The surface our binder covered was a mixed one, part helix and part loop, where small and greasy side chains sat close to charged and polar ones. It belongs to a metal-binding protein from Alphaproteobacteria, and what we had may be a single domain of it. The binder was a 65-residue minibinder. Every structure and every outcome I describe was computed, not measured, so experiments could well disagree.

The target sequence: MLAIGFAALSPLASLPARAAAIRGTAYKAPGCNCCDLWADHMREAGFDIRMFEDTDLAVRKIRHGITSDLASCHTALIDGYVVEGHVPAKFVRRLLSERPEGVAGISVPGMPVGTPGMPGPKAGPVDVLAFGNGRPKVYATF

The starting binder: EREFDLKGMTIEELIEAYDYFKEKNGGDAEKALSALSKLLYKQLPKEFMKHFEIILAFYDRFVRQ

Modelled complex:
């Protein structure tokens, strides 16, 4: 008698709270398709990335302390951190969970094949570098 | 209005464009870098990693000093 209406009610009400997607703003050079593929990777992982073309991207990178050894094709700002290049979403989540002292951001320099947004097999291990205070340090390797 | 062809990325053309933009912006080196960066992206959209190297070099020479 009382078992009636609960099946239609329950499934959506029991889902984890995903209402608060983490927002990010990303800046790419005009016509950068690999940047858009990276943004799709982040969206599949639950980030709300808004991608903008920025013809002043080089100056933006300089203002964020990005040097030649850190630079990639796009620069993202996510929850107070700089995320430079084709960084896998799991390391962005780790960064936001850990919030390590003295870190302004993380980077995958260049556009290595086999990273998110760069189709093809990896040529070898790829380092994710943390930067912000002093020399960049390896944050993760994948 | 002065037009520049930066497709060869010669140092002479880059400096000439930078100096022109600096004069047009009242001597403001950062505005000149922004203008140079925008022109490089417009003319050479696929070379954006090289654009960054150029702009950083100009920043180090003309802004940081």

Helices 2 and 3 of the binder made the contacts. On helix 2, Glu30 formed a salt bridge with target Arg63, Ser34 hydrogen-bonded to target Asp56, Ser37 hydrogen-bonded to the backbone of target Thr55, and Tyr41 lay against target Ala29, Pro30 and Thr55. On helix 3, Phe48 and Met49 met the target's loops around Ala29 and Ala71 to Cys73. Phe52 reached Ala58, Lys61, Ile66, Thr67 and Ala71, while Ile55, Leu56 and Tyr59 covered Ala58 and Ile62.

The first round was F48Q + M49Q, and it was predicted to destabilize the complex by a large margin. Phe48 had touched target Ala29, Cys73 and Met111, and Met49 had touched Ala71 and Ser72. With both swapped, the model could not settle on a placement, so there were no new contacts to read. Two polar glutamines probably made poor substitutes for two greasy side chains. The starting design stayed the working design.

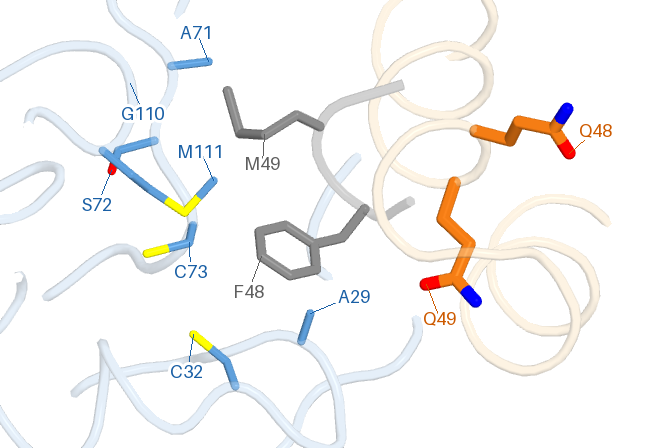
Binder swaps F48Q and M49Q laid onto the earlier pose, old side chains gray and new ones orange, near target Ala29, Cys73 and Met111 in blue. In every panel, a dashed line is a polar contact in that particular model; the text goes by what most predictions agree on, which may be fewer bonds.

Next came L33K + F52T, strongly disfavored by the calculation. Leu33 had only grazed target Val59, but Phe52 was a broad contact. Again the binder had no reliable placement. Threonine is smaller and more polar than phenylalanine, which may have mattered, though lysine at 33 could share the blame. Nothing was carried forward.

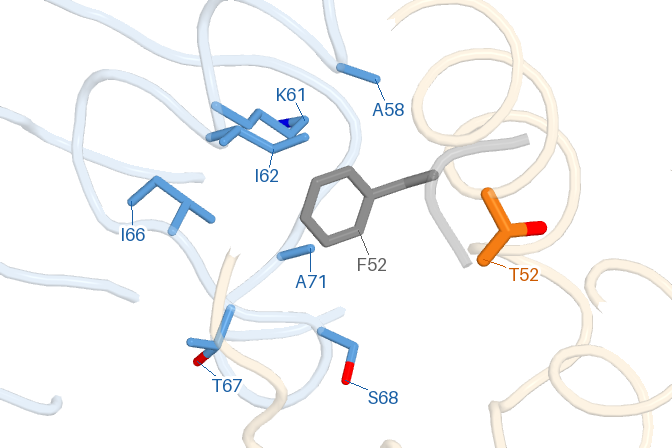
Binder swap F52T, near target Ala58, Lys61, Ile66, Thr67 and Ala71.

The same position returned in F52L + D60E, and this pair ranked better, so both swaps entered the working design. Leu52 touched target Leu57, Ala58 and Lys61, giving up Ile66, Thr67 and Ala71. Asp60 had made no steady contact; Glu60 rested on target Thr67 and hydrogen-bonded to both the side chain and the backbone of Ser68. Glutamate's extra length plausibly let it reach, but the pair was never split, so neither swap earned sole credit.

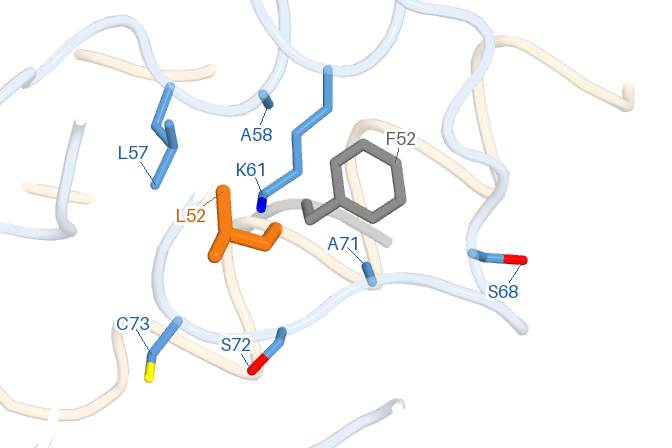
Binder swap F52L, near target Leu57, Ala58 and Lys61.

On that design we looked at D19E + L44S. The predicted effect was positive, and both swaps were kept. Yet neither residue touched the target before or after. Nearby, Phe48 gained target Pro30, Thr55 and Leu57 and lost Cys32, while Met49 let go of Ser72 and Met111. The contacts don't tell us why this helped.

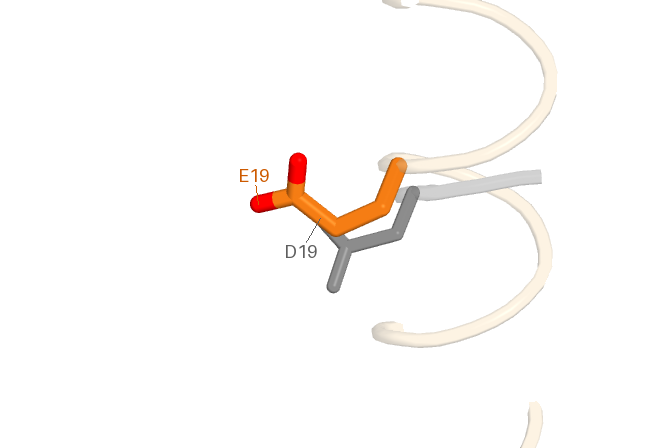
Binder swap D19E, with no target residue close enough to be drawn.

Then came E30I + L33W, predicted to destabilize the complex severely. Ile30 lost the salt bridge to target Arg63 and had no steady contact, whereas Trp33 gained contact with Ala58, Val59 and Ile62. The binder shifted, and Ser37 lost its hydrogen bond to the backbone of Thr55. Tryptophan's bulk may have forced that shift. The working design stood.

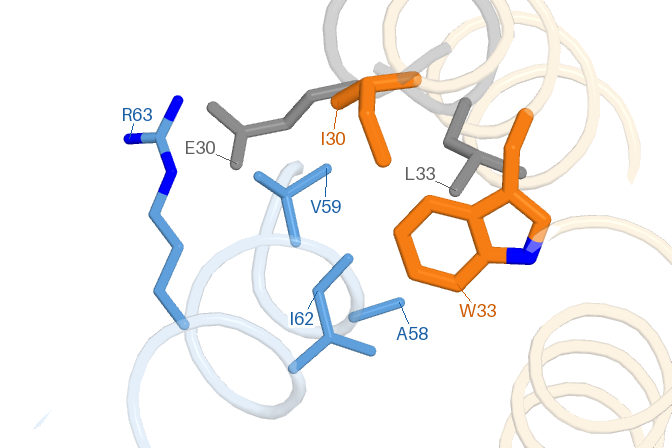
Binder swaps E30I and L33W, near target Ala58, Val59, Ile62 and Arg63.

In the next round, I55A + Y59M ranked far worse. Ile55 had rested on target Ala58, and Ala55 only brushed it. Met59 still covered Ile62, as Tyr59 had. Elsewhere, Glu30 lost its packing against Val59 and Arg63, and Ser37 lost its backbone hydrogen bond. Alanine's small size probably left Ala58 less well covered. Neither swap was kept.

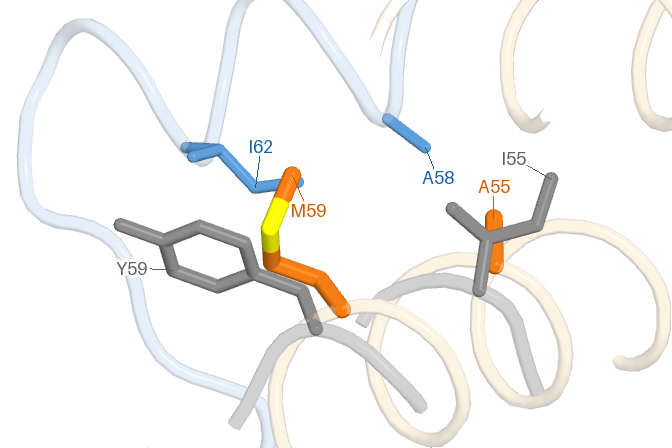
Binder swaps I55A and Y59M, near target Ala58 and Ile62.

Isoleucine at 30 came back in M9I + I15M + E30I, and this time the calculation favored the change. All three swaps joined the working design. Positions 9 and 15 had no steady target contact either way. Glu30 gave up its salt bridge with target Arg63, and Ile30 made only light contact with Val59, Ile62 and Arg63. The contacts don't explain the gain, but they do show that the salt bridge could be spared in this setting.

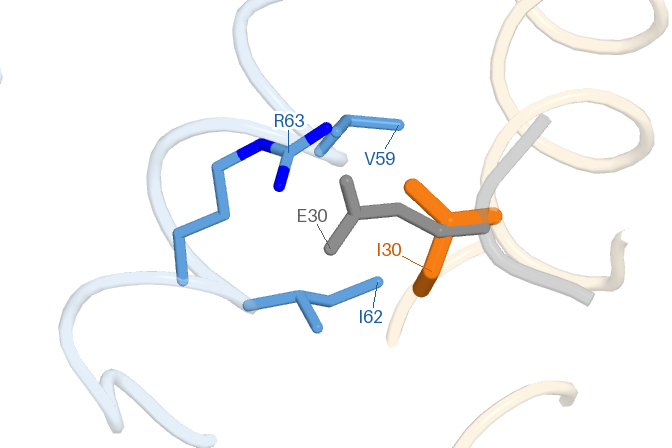
Binder swap E30I, near target Val59, Ile62 and Arg63.

Y41M + L56Q followed, and its predicted effect was strongly negative. Met41 kept target Pro30 but lost Thr55. Gln56 gained a hydrogen bond to the backbone of Ile66 and kept Ser68, but lost Ala58, Lys61 and Ile62. One new hydrogen bond probably did not repay the lost greasy contact. The working design was unchanged.

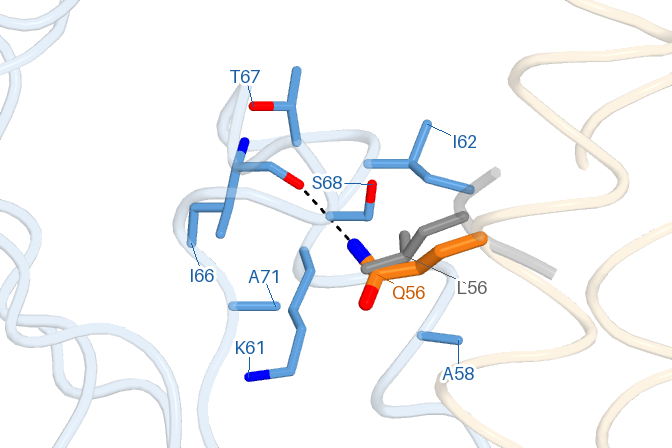
Binder swap L56Q, near target Ala58, Lys61, Ile62, Ile66 and Ser68.

With S37V + M49K, the complex was again predicted to be much less stable. Val37 lightly touched target Thr55, Asp56, Ala58 and Val59, but its side chain cannot hydrogen-bond, so the link to Thr55's backbone was gone. Lys49 swapped Ala29 and Cys73 for Met111. The likely costs were that lost bond and a charge in place of a greasy side chain, in proportions we couldn't separate. Both swaps were dropped.

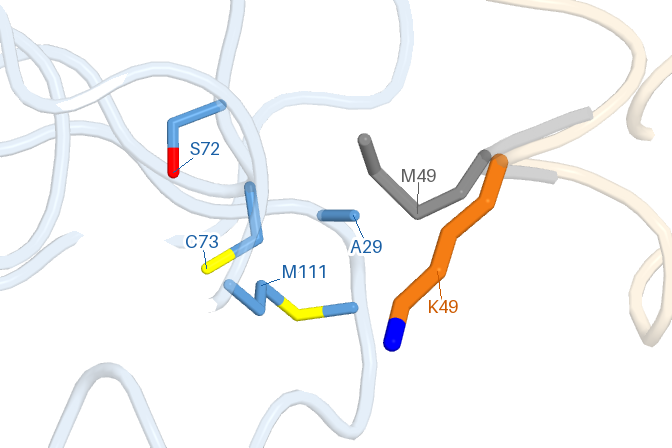
Binder swap M49K, near target Ala29, Cys73 and Met111.

S37T + L52F + L56K was heavily disfavored too. Thr37 met target Asp56 but lost the hydrogen bond to Thr55's backbone. Phe52 regained Thr67 and Ala71 and lost Leu57; Lys56 only skimmed Ile62, Thr67 and Ser68. The binder shifted, and Phe48 moved off Pro30, Thr55 and Leu57. A charged lysine probably suited leucine's greasy spot badly. We went on from the same working design.

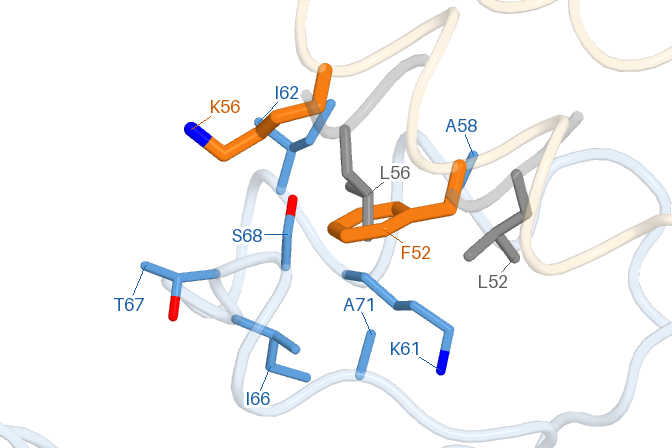
Binder swaps L52F and L56K, near target Ala58, Lys61, Ile62, Thr67 and Ala71.

The round of S34R + L56V + E60N ranked far worse. Arg34 formed a salt bridge with target Asp56, but its positive charge also sat close to Arg63. Val56 lost Lys61 and Ile62 while gaining Thr67, and Asn60 lost both hydrogen bonds to Ser68. Asparagine is shorter than glutamate, which may explain that last loss. None of the three was kept.

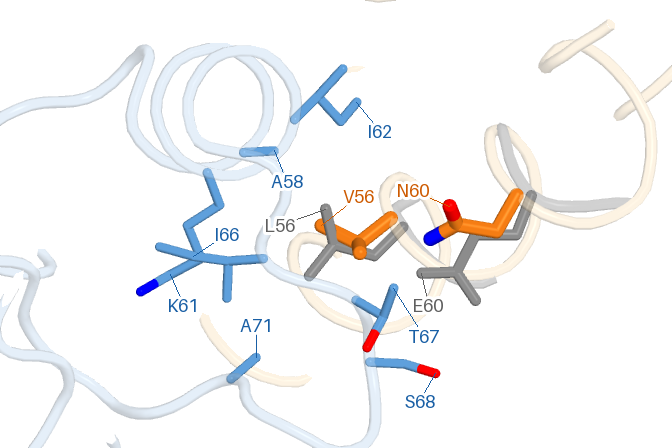
Binder swaps L56V and E60N, near target Ala58, Lys61, Ile62, Thr67 and Ser68.

Under F48L + M49R, the complex was predicted to be strongly destabilized. Leu48 held target Ala29 and Pro30 but lost Thr55 and Leu57. Arg49 left Ala29 and Cys73 for Met111, and Tyr41 lost Pro30. Leucine lacks phenylalanine's broad ring, and arginine brought charge; either could have hurt. The working design held.

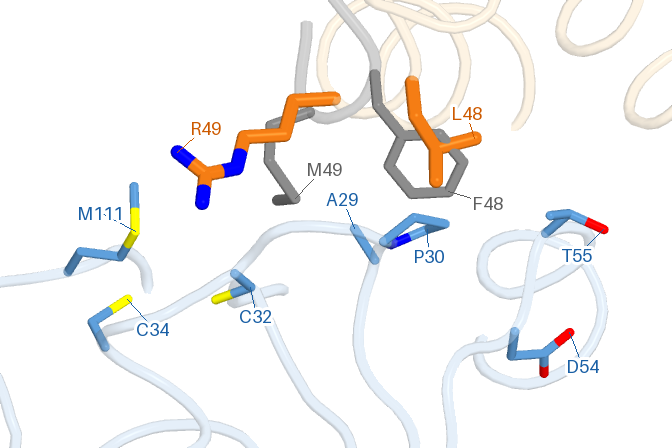
Binder swaps F48L and M49R, near target Ala29, Pro30, Thr55 and Met111.

F48I + L52F + I55V ranked worse, a plain loss rather than a large one. Ile48 kept only target Ala29. Phe52 held Leu57, Ala58 and Lys61 and added Ser72 and Cys73, while Val55 stayed on Ala58. Ser37 lost its backbone hydrogen bond. The smaller, ring-free side chain at 48 is a reasonable suspect, but no more than that. All three swaps were set aside.

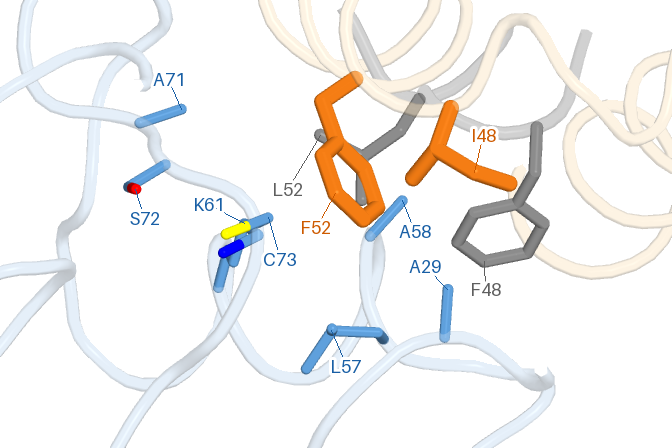
Binder swaps F48I and L52F, near target Ala29, Leu57, Ala58, Lys61, Ser72 and Cys73.

For Y41S + M49Y, the predicted effect was strongly negative. Ser41 still touched target Pro30 and Thr55. Tyr49 hydrogen-bonded to the backbone of Ala71 and met Ser72 and Met111, but left Ala29 and Cys73. Ser37 even gained a hydrogen bond to Leu57's backbone. Serine's small size probably thinned the cover at Pro30, outweighing those gains. The working design remained.

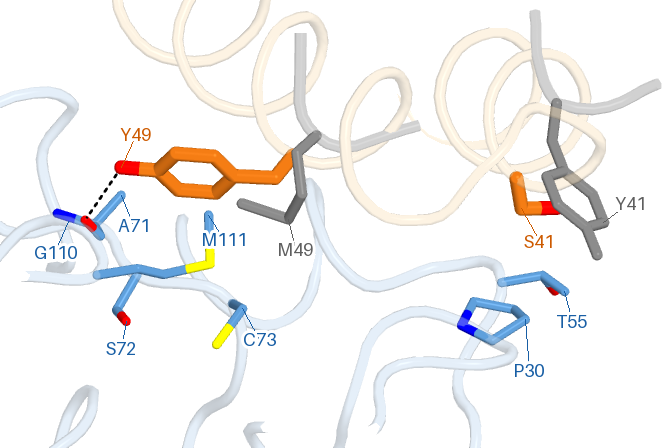
Binder swaps Y41S and M49Y, near target Pro30, Thr55, Ala71, Ser72 and Met111.

I30L + L52Y + E60Q was also strongly disfavored by the calculation. Leu30 lightly touched target Val59 and Arg63. Tyr52 hydrogen-bonded to Ile66's backbone and reached Ala71, but lost Leu57. Gln60 had no steady contact, the binder shifted, and Phe48 lost Pro30 and Thr55. Glutamine is close to glutamate in size but lacks its charge, a possible reason for the lost hold on Ser68. Nothing was adopted.

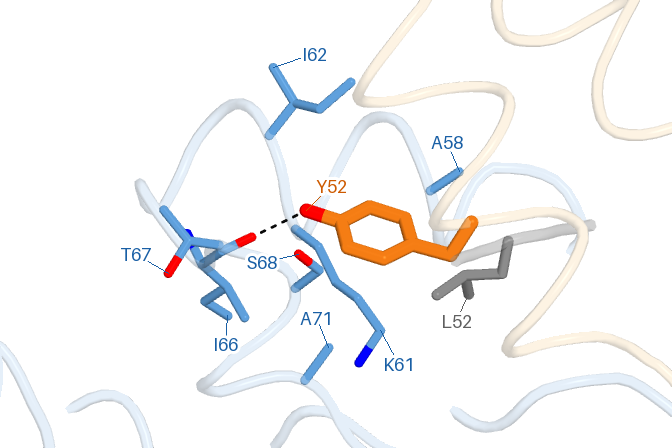
Binder swap L52Y, near target Ala58, Lys61, Ile66 and Ala71.

In I55K + E60V, the complex was predicted to be far less stable, and the model found no dependable placement. Ile55 had covered target Ala58, and Glu60 had held Thr67 and Ser68. Lysine put charge in a greasy spot, and valine removed a hydrogen-bonding side chain; either might have been enough. The working design did not change.

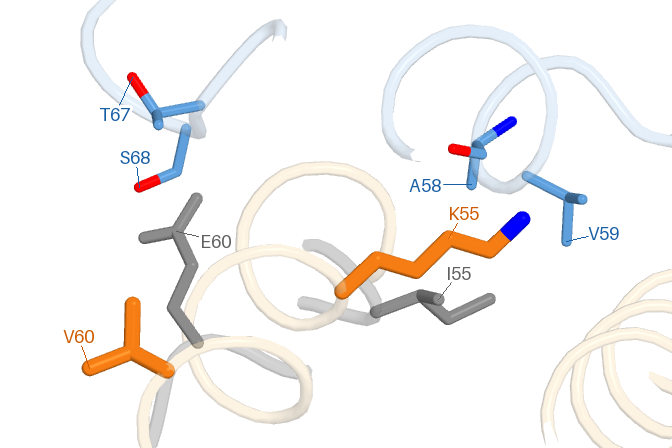
Binder swaps I55K and E60V laid onto the earlier pose, near target Ala58, Val59, Thr67 and Ser68.

I30T + Y41F + E60F ranked far worse. Thr30 still brushed target Val59 and Arg63, and Phe41 kept Pro30 and Thr55. Phe60 touched Ile62 and Thr67 but lost both hydrogen bonds to Ser68, which its side chain cannot make. That loss is the clearest change, though the three swaps came together. None was carried forward.

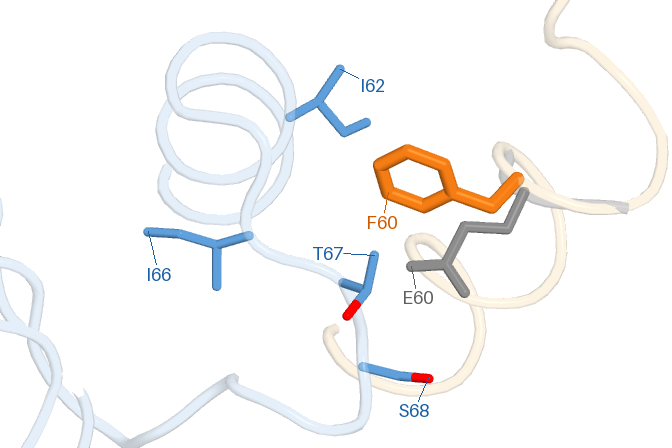
Binder swap E60F, near target Ile62, Thr67 and Ser68.

That left the working design from M9I + I15M + E30I as the overall best. It also carried F52L + D60E and D19E + L44S, and it ranked far better than the start.

The final binder: EREFDLKGITIEELMEAYEYFKEKNGGDAIKALSALSKLLYKQSPKEFMKHLEIILAFYERFVRQ

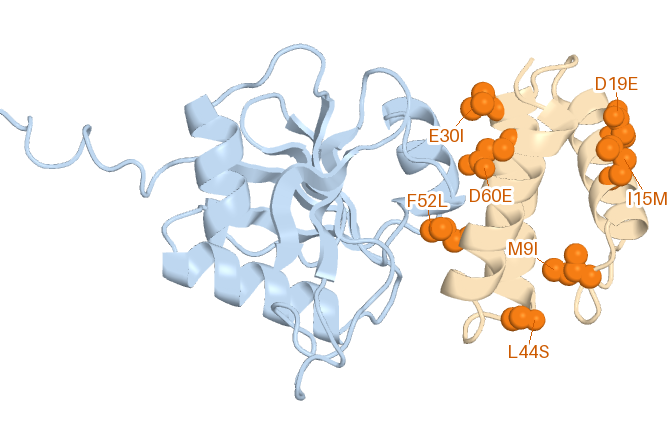
The whole final complex, target pale blue and binder pale orange, with the side chains that differ from the start as orange spheres.

So what did this target seem to want? The predictions favor a greasy helix 3. Phe48 suited the surface around target Ala29, Pro30, Thr55 and Leu57; glutamine, leucine and isoleucine there all sat in losing combinations. Met49 belonged beside Ala29 and Cys73, where glutamine, lysine, arginine and tyrosine fared no better. Leu52, Ile55 and Leu56 covered Ala58 and its neighbors, and polar, charged or smaller replacements at 55 and 56 never appeared in a winner. Phenylalanine at 52 kept good contacts, so the case for leucine there is softer. Tyr59 covered Ile62, but it was tested only once, alongside I55A.

Polar side chains mattered at particular spots. The predictions favor Glu60 for target Ser68, Ser37 for the backbone of Thr55, and Ser34 for Asp56, the last tested only once. Tyr41 was worth keeping over Pro30 and Thr55, even though its replacements held some or all of those contacts. At 30, isoleucine was acceptable without the salt bridge to Arg63. Above all, the predictions advise against putting charge or small polar groups into the greasy stretch from 48 to 56, and against trusting one new hydrogen bond to make up for lost packing. Most swaps came in groups, so these remain leanings rather than rules for each residue.